Nanobody designs against a viral tail assembly chaperone

A single phenylalanine was the only aromatic residue in the site, a helical surface otherwise made largely of aliphatic side chains, glycines and a few charged groups. The target was a tail assembly chaperone from a viral metagenome, possibly one domain of the full protein, and the binder was a nanobody (VHH). All structures and effects described here were computed, by modeling each complex and comparing the predicted interfaces, and none was measured.

Target sequence: MPRLTIDLEKSLYPPIEVEIDGKIFVLKKVTQKMLKKIGQLDEEIPKGNLEAAWERLEVLFGPHKIFSNLDIFQVGQIIGFVIKSIMTTDKEEKKASRPEEKKSLS

Starting nanobody: QVQLVESGGGLVQAGGSLRLSCAASRSILSSHNVGWYRQAPGKQRELVADIRAFLGIKYADSVKGRFTIARDNAKNTAYLQMNSLKPEDTAVYYCNAREFGFPGLGLWGQGTQVTVSS

A model of the two together, with the target as the first chain:
Amino acid sequence: MPRLTIDLEKSLYPPIEVEIDGKIFVLKKVTQKMLKKIGQLDEEIPKGNLEAAWERLEVLFGPHKIFSNLDIFQVGQIIGFVIKSIMTTDKEEKKASRPEEKKSLS
Amino acid sequence: QVQLVESGGGLVQAGGSLRLSCAASRSILSSHNVGWYRQAPGKQRELVADIRAFLGIKYADSVKGRFTIARDNAKNTAYLQMNSLKPEDTAVYYCNAREFGFPGLGLWGQGTQVTVSS
């Protein structure tokens, strides 16, 4: 009898890694809940809730004291890198074209 | 210098359609959230439609079902298809692109006028 087994701790391959001052933070899984929270926090930043900028890191990697040493532009760089990395494997882009066709166009 | 250039505006009768284009001068739309805003005389600039990473598409209530936003990352262009136009849609329409991670820092085009006559 066929059985599909899902490991809730692993789905992103390769994992996305961010190095901050010699420490490596690893994102192995991205859930819909995490992405929804990131989007909500992004809406708060232009309203003046600047703490939401750093809170995005905690959504992705959990709390860590080193994050308070980052300025808002460094936080933006990290979040932008993570989002772009996820988007390059995003099913919506793959639905628009095949991987081999995109490779031949790049 | 990245530039956004809107086109496709003009004069149209109520009930008509227009398709706006927003062309980026560089290959940036795969790393940016993209939206359309509008500003009527004497009013504040308001969101019309926005394509956001992972949150999907957001439309202003006043345009839902009539307007459709799309993007073509290969052509570095975003589009706004506007159907069933009403006089209250008359405004200057602006394209806006915001790099992932920097939601408060956006690139703006110079705008394209849309005028809907009754």
């Amino acid at each position: 009898m066929p059985r599909l087994t899902i490991d809730l701790e692993k789905s992103l391959y390769p994992p996305i890694e961010v190095e901050i001052d010699g420490k490596i933070f690893v994102l192995k899984k991205v859930t819909q809940k995490m992405l929804k929270k990131i989007g909500q926090l992004d809406e708060e930043i232009p309203k003046g809730n600047l703490e939401a900028a750093w809170e995005r890191l905690e959504v992705l990697f959990g709390p860590h004291k080193i994050f308070s040493n980052l300025d808002i532009f460094q936080v933006g760089q990290i979040i932008g890198f993570v989002i772009k990395s996820i988007m390059t494997t995003d099913k919506e882009e793959k639905k628009a074209s095949r991987p081999e066709e995109k490779k031949s166009l790049s | 210098q990245v530039q956004l250039v809107e086109s496709g505006g003009g004069l149209v009768q109520a009930g008509g359609s227009l398709r706006l284009s927003c062309a980026a001068s560089r290959s940036i739309l795969s790393s940016h959230n993209v939206g359309w805003y509008r500003q009527a005389p004497g009013k504040q600039r308001e969101l019309v439609a926005d394509i956001r990473a992972f949150l999907g598409i957001k439309y202003a209530d006043s345009v839902k079902g009539r307007f459709t936003i799309a993007r073509d990352n290969a052509k570095n262009t975003a589009y706004l298809q506007m159907n069933s136009l009403k006089p209250e849609d008359t405004a200057v329409y602006y394209c806006n692109a915001r790099e992932f991670g920097f939601p408060g820092l956006g690139l703006w085009g110079q705008g394209t006028q849309v005028t809907v006559s009754s």

Numbering runs sequentially along each chain and follows no antibody scheme. In the starting model, the nanobody's CDR2 set Phe54 and Leu55 against the target's helices, while Arg52 formed a salt bridge with target Glu43. In CDR3, Phe100, Phe102 and Pro103 packed against the site, and the backbone of Gly101 hydrogen-bonded to target Arg56. Ser31 of CDR1 rested on target Lys84. Each design was made from, and compared with, the baseline, meaning the best design up to that point. Substitutions always refer to the nanobody.

Design 1. P103L replaced the CDR3 proline that sat against target Asp42, Ile45 and Pro46. The predicted verdict was a large loss. The model could not place the variant with confidence, so there were no new contacts to interpret. Leucine is hydrophobic too, but it is longer and lacks the ring that restrains the backbone, and either difference could have mattered.

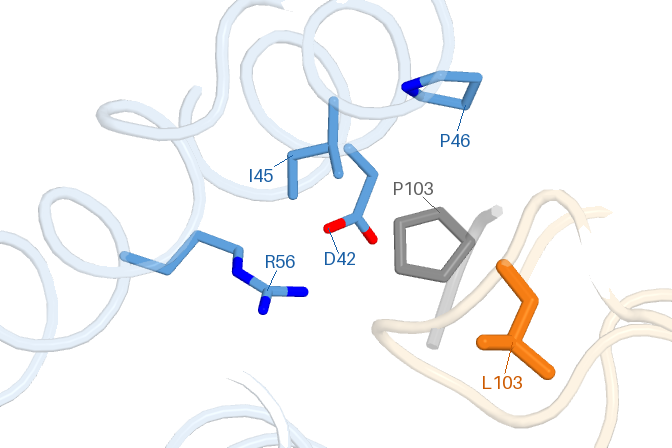
P103L overlaid on the baseline pose near target Asp42, Ile45, Pro46 and Arg56, with the old side chain gray, the new one orange and target residues blue. Each close-up shows one of several predicted models, with close polar atoms joined by dashes; the text follows the consensus of the predictions, so the two can differ.

Design 2. F102N changed the CDR3 ring that lay on target Phe73, Gly76 and Gln77. With this substitution applied, predicted binding was greatly reduced. Asn102 only grazed those residues and Ile72, and the nanobody's Pro103 lost its contact with target Pro46. A glycine leaves an open patch on a helix that a flat ring can cover, and a small polar amide probably could not do that job.

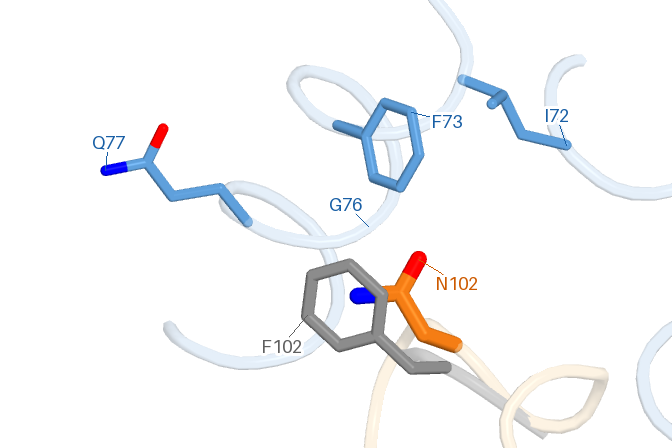
F102N beside target Ile72, Phe73, Gly76 and Gln77.

Design 3. F54V shortened the CDR2 side chain that touched target Leu35, Ile83, Ile86 and Met87. When it was modeled, the complex was stabilized. Val54 kept only Ile86 and Met87, but its neighbors rearranged. Leu55 moved from target Lys36 and Gly39 onto Leu35 and Ile38, and Lys58 reached target Glu43, although Pro103 came off target Pro46. The smaller residue seems to have let Leu55 settle onto more hydrophobic partners. F54V entered the baseline.

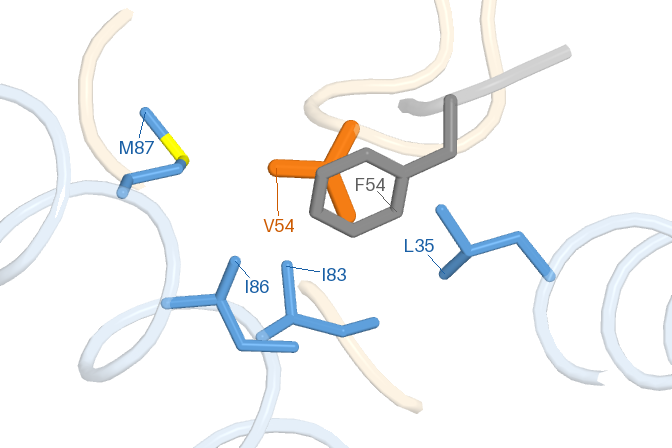
F54V among target Leu35, Ile83, Ile86 and Met87.

Design 4. G104F added a ring at a CDR3 glycine that had only brushed target Pro46. The computed effect was favorable for binding. Phe104 packed against target Ile45, Ile72 and Phe73, and the pose shifted. The nanobody's Leu105 gained target Phe73, Val54 gained Leu35 and Pro103 regained Pro46, while Leu55 gave up Ile38 and Phe100 gave up Gly80. Covering a hydrophobic patch that glycine could not reach was the likely benefit. G104F was carried forward.

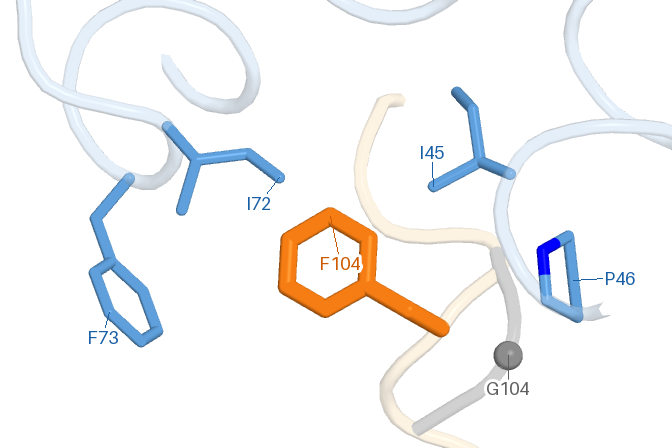
G104F with target Ile45, Pro46, Ile72 and Phe73.

Design 5. A53M and F100Y were made together, at a CDR2 alanine touching target Met87 and a CDR3 phenylalanine touching target Ile83, Lys84 and Met87. The pair was expected to lower affinity sharply. Met53 stayed on Met87, and Tyr100 kept Ile83 and Met87, lost Lys84 and made a backbone hydrogen bond to target Arg56. The pose shifted, bringing the framework into contact: nanobody Tyr37 met target Lys47 and the backbone of Glu43, and nanobody Leu47 also met Glu43. Added bulk at either position may have displaced the binder, but the two effects could not be separated.

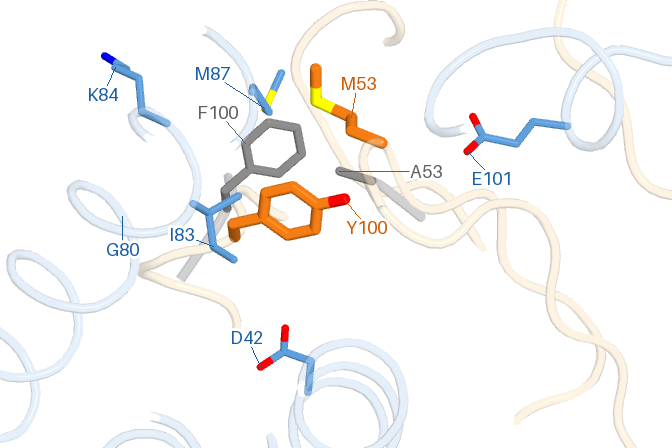
A53M and F100Y with target Asp42, Gly80, Ile83, Lys84, Met87 and Glu101.

Design 6. F100D changed the same phenylalanine alone, removing the ring from target Ile83, Lys84 and Met87. The predicted verdict was a loss. Asp100 packed only on Ile83 and made a backbone hydrogen bond to target Arg56, while Phe102 lost target Phe73. The pose shifted and the framework contacts of design 5 appeared again, which suggested that Phe100 helped set the binder's orientation. A short, charged side chain was probably a poor cover for this mostly nonpolar surface, even with a target lysine nearby.

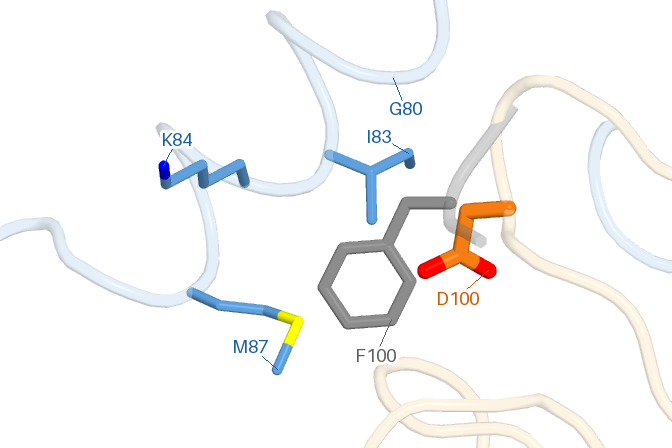
F100D near target Gly80, Ile83, Lys84 and Met87.

Design 7. A53P and G106S altered the CDR2 alanine on target Met87 and a CDR3 glycine with no steady target contact. With both applied, predicted binding was enhanced. Pro53 remained on Met87, and Ser106 likewise made no lasting contact. The pose shifted, with Val54 gaining target Ile83 and Met87 and Leu55 recovering Ile38. Proline may have held CDR2 in a shape that fit the helices, and serine may have made CDR3 less flexible, but neither was tested alone. Both joined the baseline.

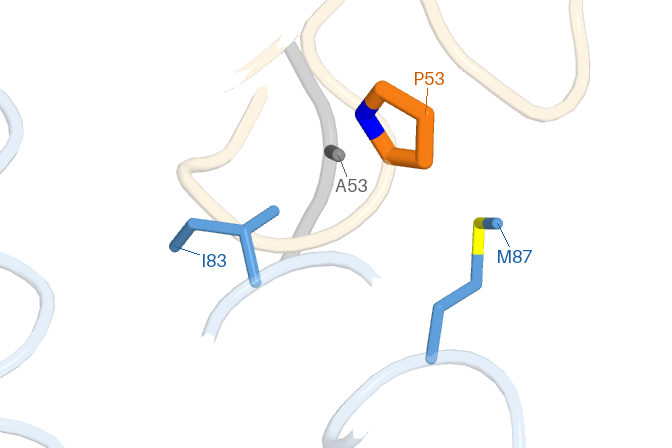
A53P next to target Ile83 and Met87.

Design 8. L55K put a charge in place of the CDR2 leucine that now packed on target Leu35, Ile38 and Ile83. When it was modeled, the complex was strongly destabilized. Lys55 found no stable partner, despite the acidic residues nearby. Target Glu43 also lost its salt bridge with Arg52 and its packing with Lys58. The leucine apparently anchored the loop in a hydrophobic patch and so helped position the charged residues around it.

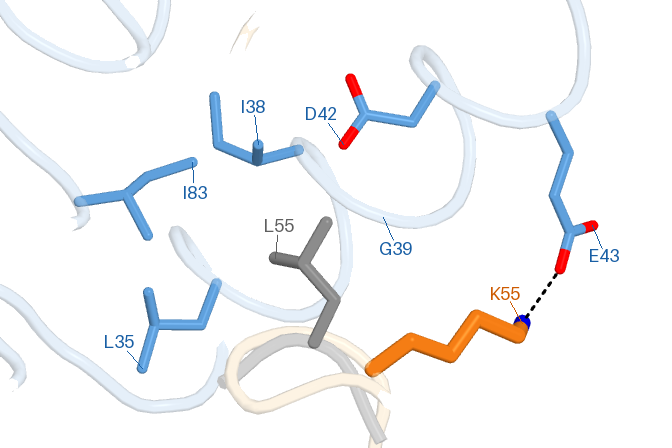
L55K with target Leu35, Ile38, Gly39, Asp42, Glu43 and Ile83.

Design 9. P103N offered a polar side chain where proline touched target Asp42, Ile45 and Pro46. The computed effect was unfavorable for binding. Asn103 packed on Asp42 and hydrogen-bonded to its backbone, but no longer reached Ile45 or Pro46. The new bond presumably did not repay the loss of nonpolar contact and loop restraint.

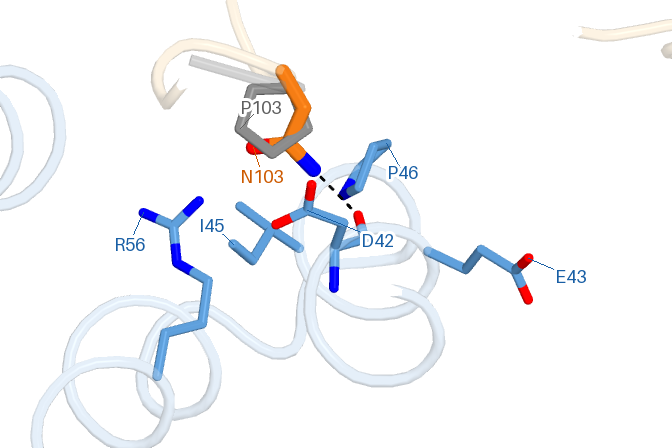
P103N near target Asp42, Glu43, Ile45, Pro46 and Arg56.

Design 10. P103K placed a long, basic residue at the same proline, against target Asp42, Ile45 and Pro46. It was expected to lower affinity greatly. No reliable pose emerged, so there was no evidence of a salt bridge to Asp42. Hydrophobic, polar and charged replacements had now all fallen short, which pointed to proline's compact shape and constrained backbone as the useful properties.

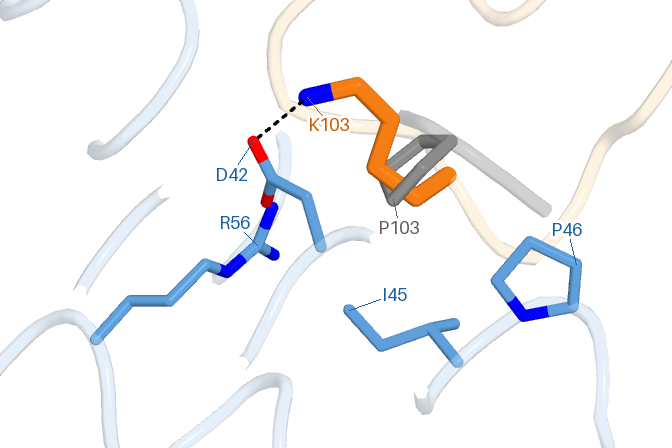
P103K overlaid on the baseline pose with target Asp42, Ile45, Pro46 and Arg56.

Design 11. V54F restored the original ring where valine now contacted target Leu35, Ile83, Ile86 and Met87. The predicted verdict was a loss. Phe54 touched the same residues, but Leu55 came away from target Ile38 and Ile83, and Lys58 stopped packing on Glu43. This agreed with design 3: the larger side chain seemed to keep the rest of CDR2 from seating closely.

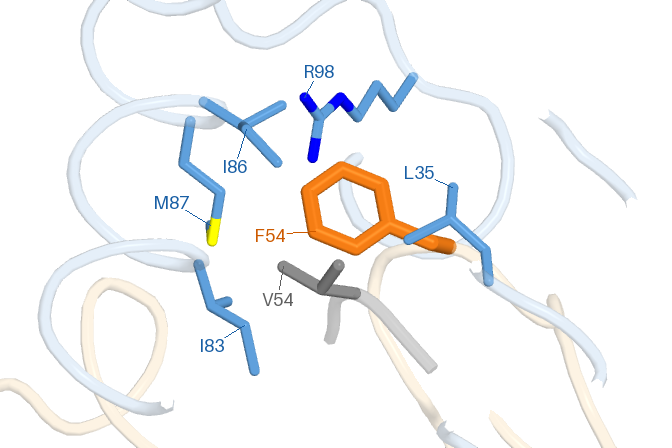
V54F with target Leu35, Ile83, Ile86, Met87 and Arg98.

Design 12. K58Y replaced the CDR2 lysine that packed against target Glu43 and formed a salt bridge with it. With the substitution applied, predicted binding was reduced. Tyr58 made no persistent target contact. The simplest reading was that a flexible, positive side chain suited this glutamate and a neutral ring did not.

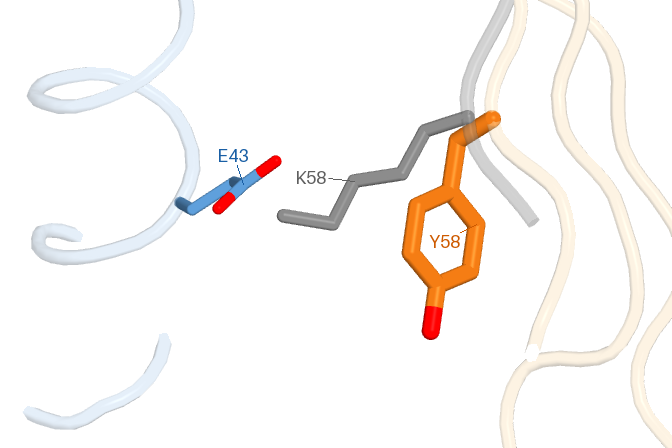
K58Y and target Glu43.

Design 13. F102L and P103K changed adjacent CDR3 residues, the first on target Phe73, Gly76 and Gln77 and the second on target Asp42, Ile45 and Pro46. When they were modeled, the complex was severely destabilized. The binder's placement was uncertain, as it had been with P103K alone, so the result said little about leucine at position 102.

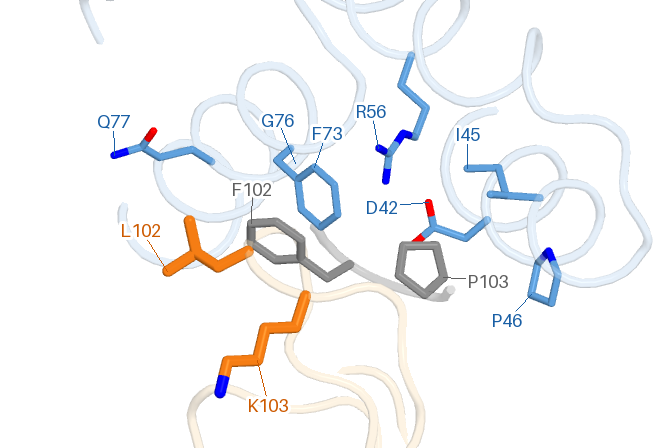
F102L and P103K overlaid on the baseline pose with target Asp42, Ile45, Pro46, Arg56, Phe73, Gly76 and Gln77.

Design 14. L55S and K58A trimmed the CDR2 leucine on target Leu35, Ile38 and Ile83 and the lysine paired with target Glu43. The computed effect was strongly unfavorable for binding. The pose shifted, leaving Ser55 in faint contact with target Leu35 and Gly39 and Ala58 just brushing Glu43. Losing both hydrophobic packing and a salt bridge was the probable cause, consistent with designs 8 and 12, though the share of each was unknown.

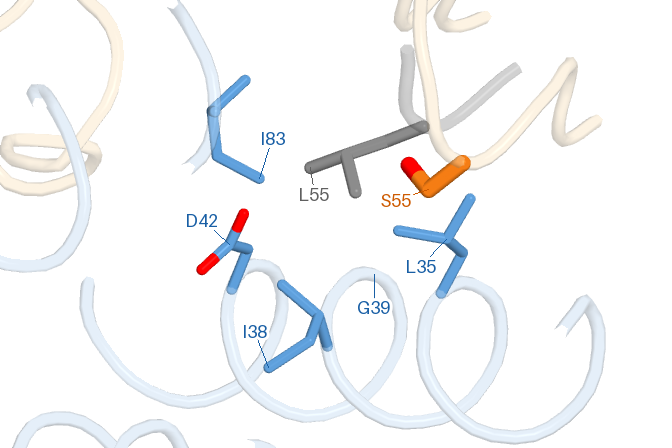
L55S with target Leu35, Ile38, Gly39, Asp42 and Ile83.

Design 15. S30T added a methyl group to a CDR1 serine that lightly touched target Lys84 and Met87. It was expected to leave affinity about the same. Thr30 grazed those residues and target Lys91 without packing firmly, as might be expected of a conservative change at the rim. The baseline kept its serine.

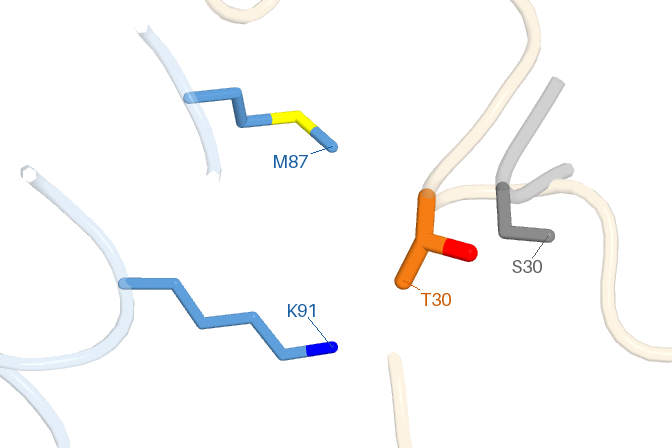
S30T near target Met87 and Lys91.

Design 16. F102L and F104T replaced the CDR3 rings flanking Pro103, one on target Phe73, Gly76 and Gln77 and the other on target Ile45, Ile72 and Phe73. The predicted verdict was a large loss. The model found no dependable pose. Removing both aromatic partners of target Phe73 was a plausible explanation, but neither substitution could be blamed individually.

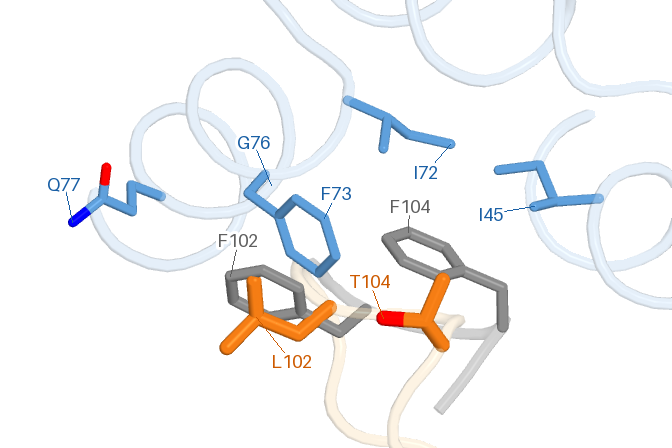
F102L and F104T with target Ile45, Ile72, Phe73, Gly76 and Gln77.

Design 17. R52T and V54L changed the CDR2 arginine salt-bridged to target Glu43 and the valine on target Leu35, Ile83, Ile86 and Met87. With both applied, predicted binding was reduced. Thr52 had no steady contact, and Leu54 kept only Leu35 and Ile83. As in design 11, Leu55 lost target Ile38 and Ile83, and Lys58 lost its packing on Glu43. The missing salt bridge, extra bulk at position 54, or both may have been responsible.

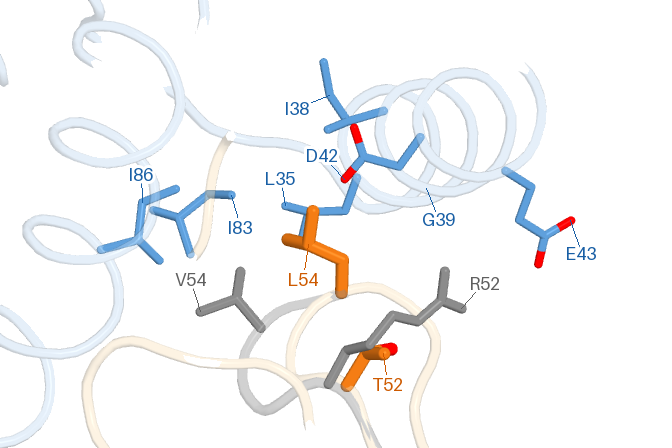
R52T and V54L with target Leu35, Ile38, Gly39, Asp42, Glu43, Ile83 and Ile86.

Design 7 was the best overall, carrying A53P, F54V, G104F and G106S. Its predicted binding was far better than that of the starting nanobody, and its interface was modeled with confidence.

Final nanobody: QVQLVESGGGLVQAGGSLRLSCAASRSILSSHNVGWYRQAPGKQRELVADIRPVLGIKYADSVKGRFTIARDNAKNTAYLQMNSLKPEDTAVYYCNAREFGFPFLSLWGQGTQVTVSS

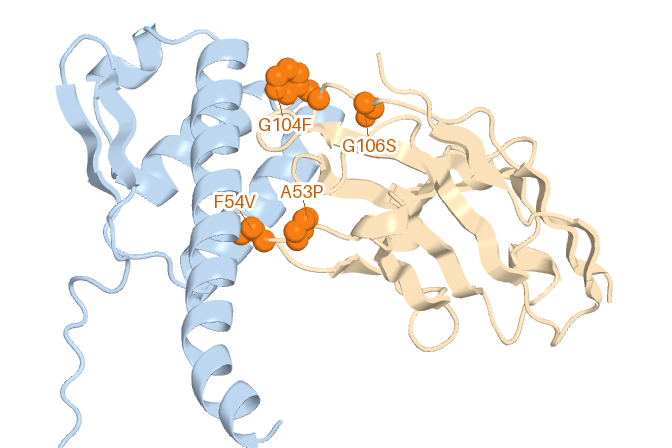
The final complex, with the target pale blue, the nanobody pale orange and the side chains that differ from the start shown as orange spheres.

The predictions favored two hydrophobic loops supported by a few polar contacts. In CDR3, they favored phenylalanine at position 100 over target Ile83, Lys84 and Met87, and phenylalanines at 102 and 104 around target Phe73. Between those two rings, they favored proline at 103 against target Asp42, Ile45 and Pro46. Gly101, which was never varied, supplied a backbone hydrogen bond to target Arg56.

In CDR2, the models preferred a small hydrophobic valine at 54, apparently leaving room for Leu55 to pack on target Leu35, Ile38 and Ile83. They also favored positive charge facing target Glu43, from Lys58 and probably Arg52. Pro53 and Ser106 were supported only as a pair. The changes the predictions weighed against were replacing Pro103, adding bulk at 54, and putting polar or charged side chains at 55, 100 or 102. New hydrogen bonds did not make up for lost hydrophobic packing in any of these models.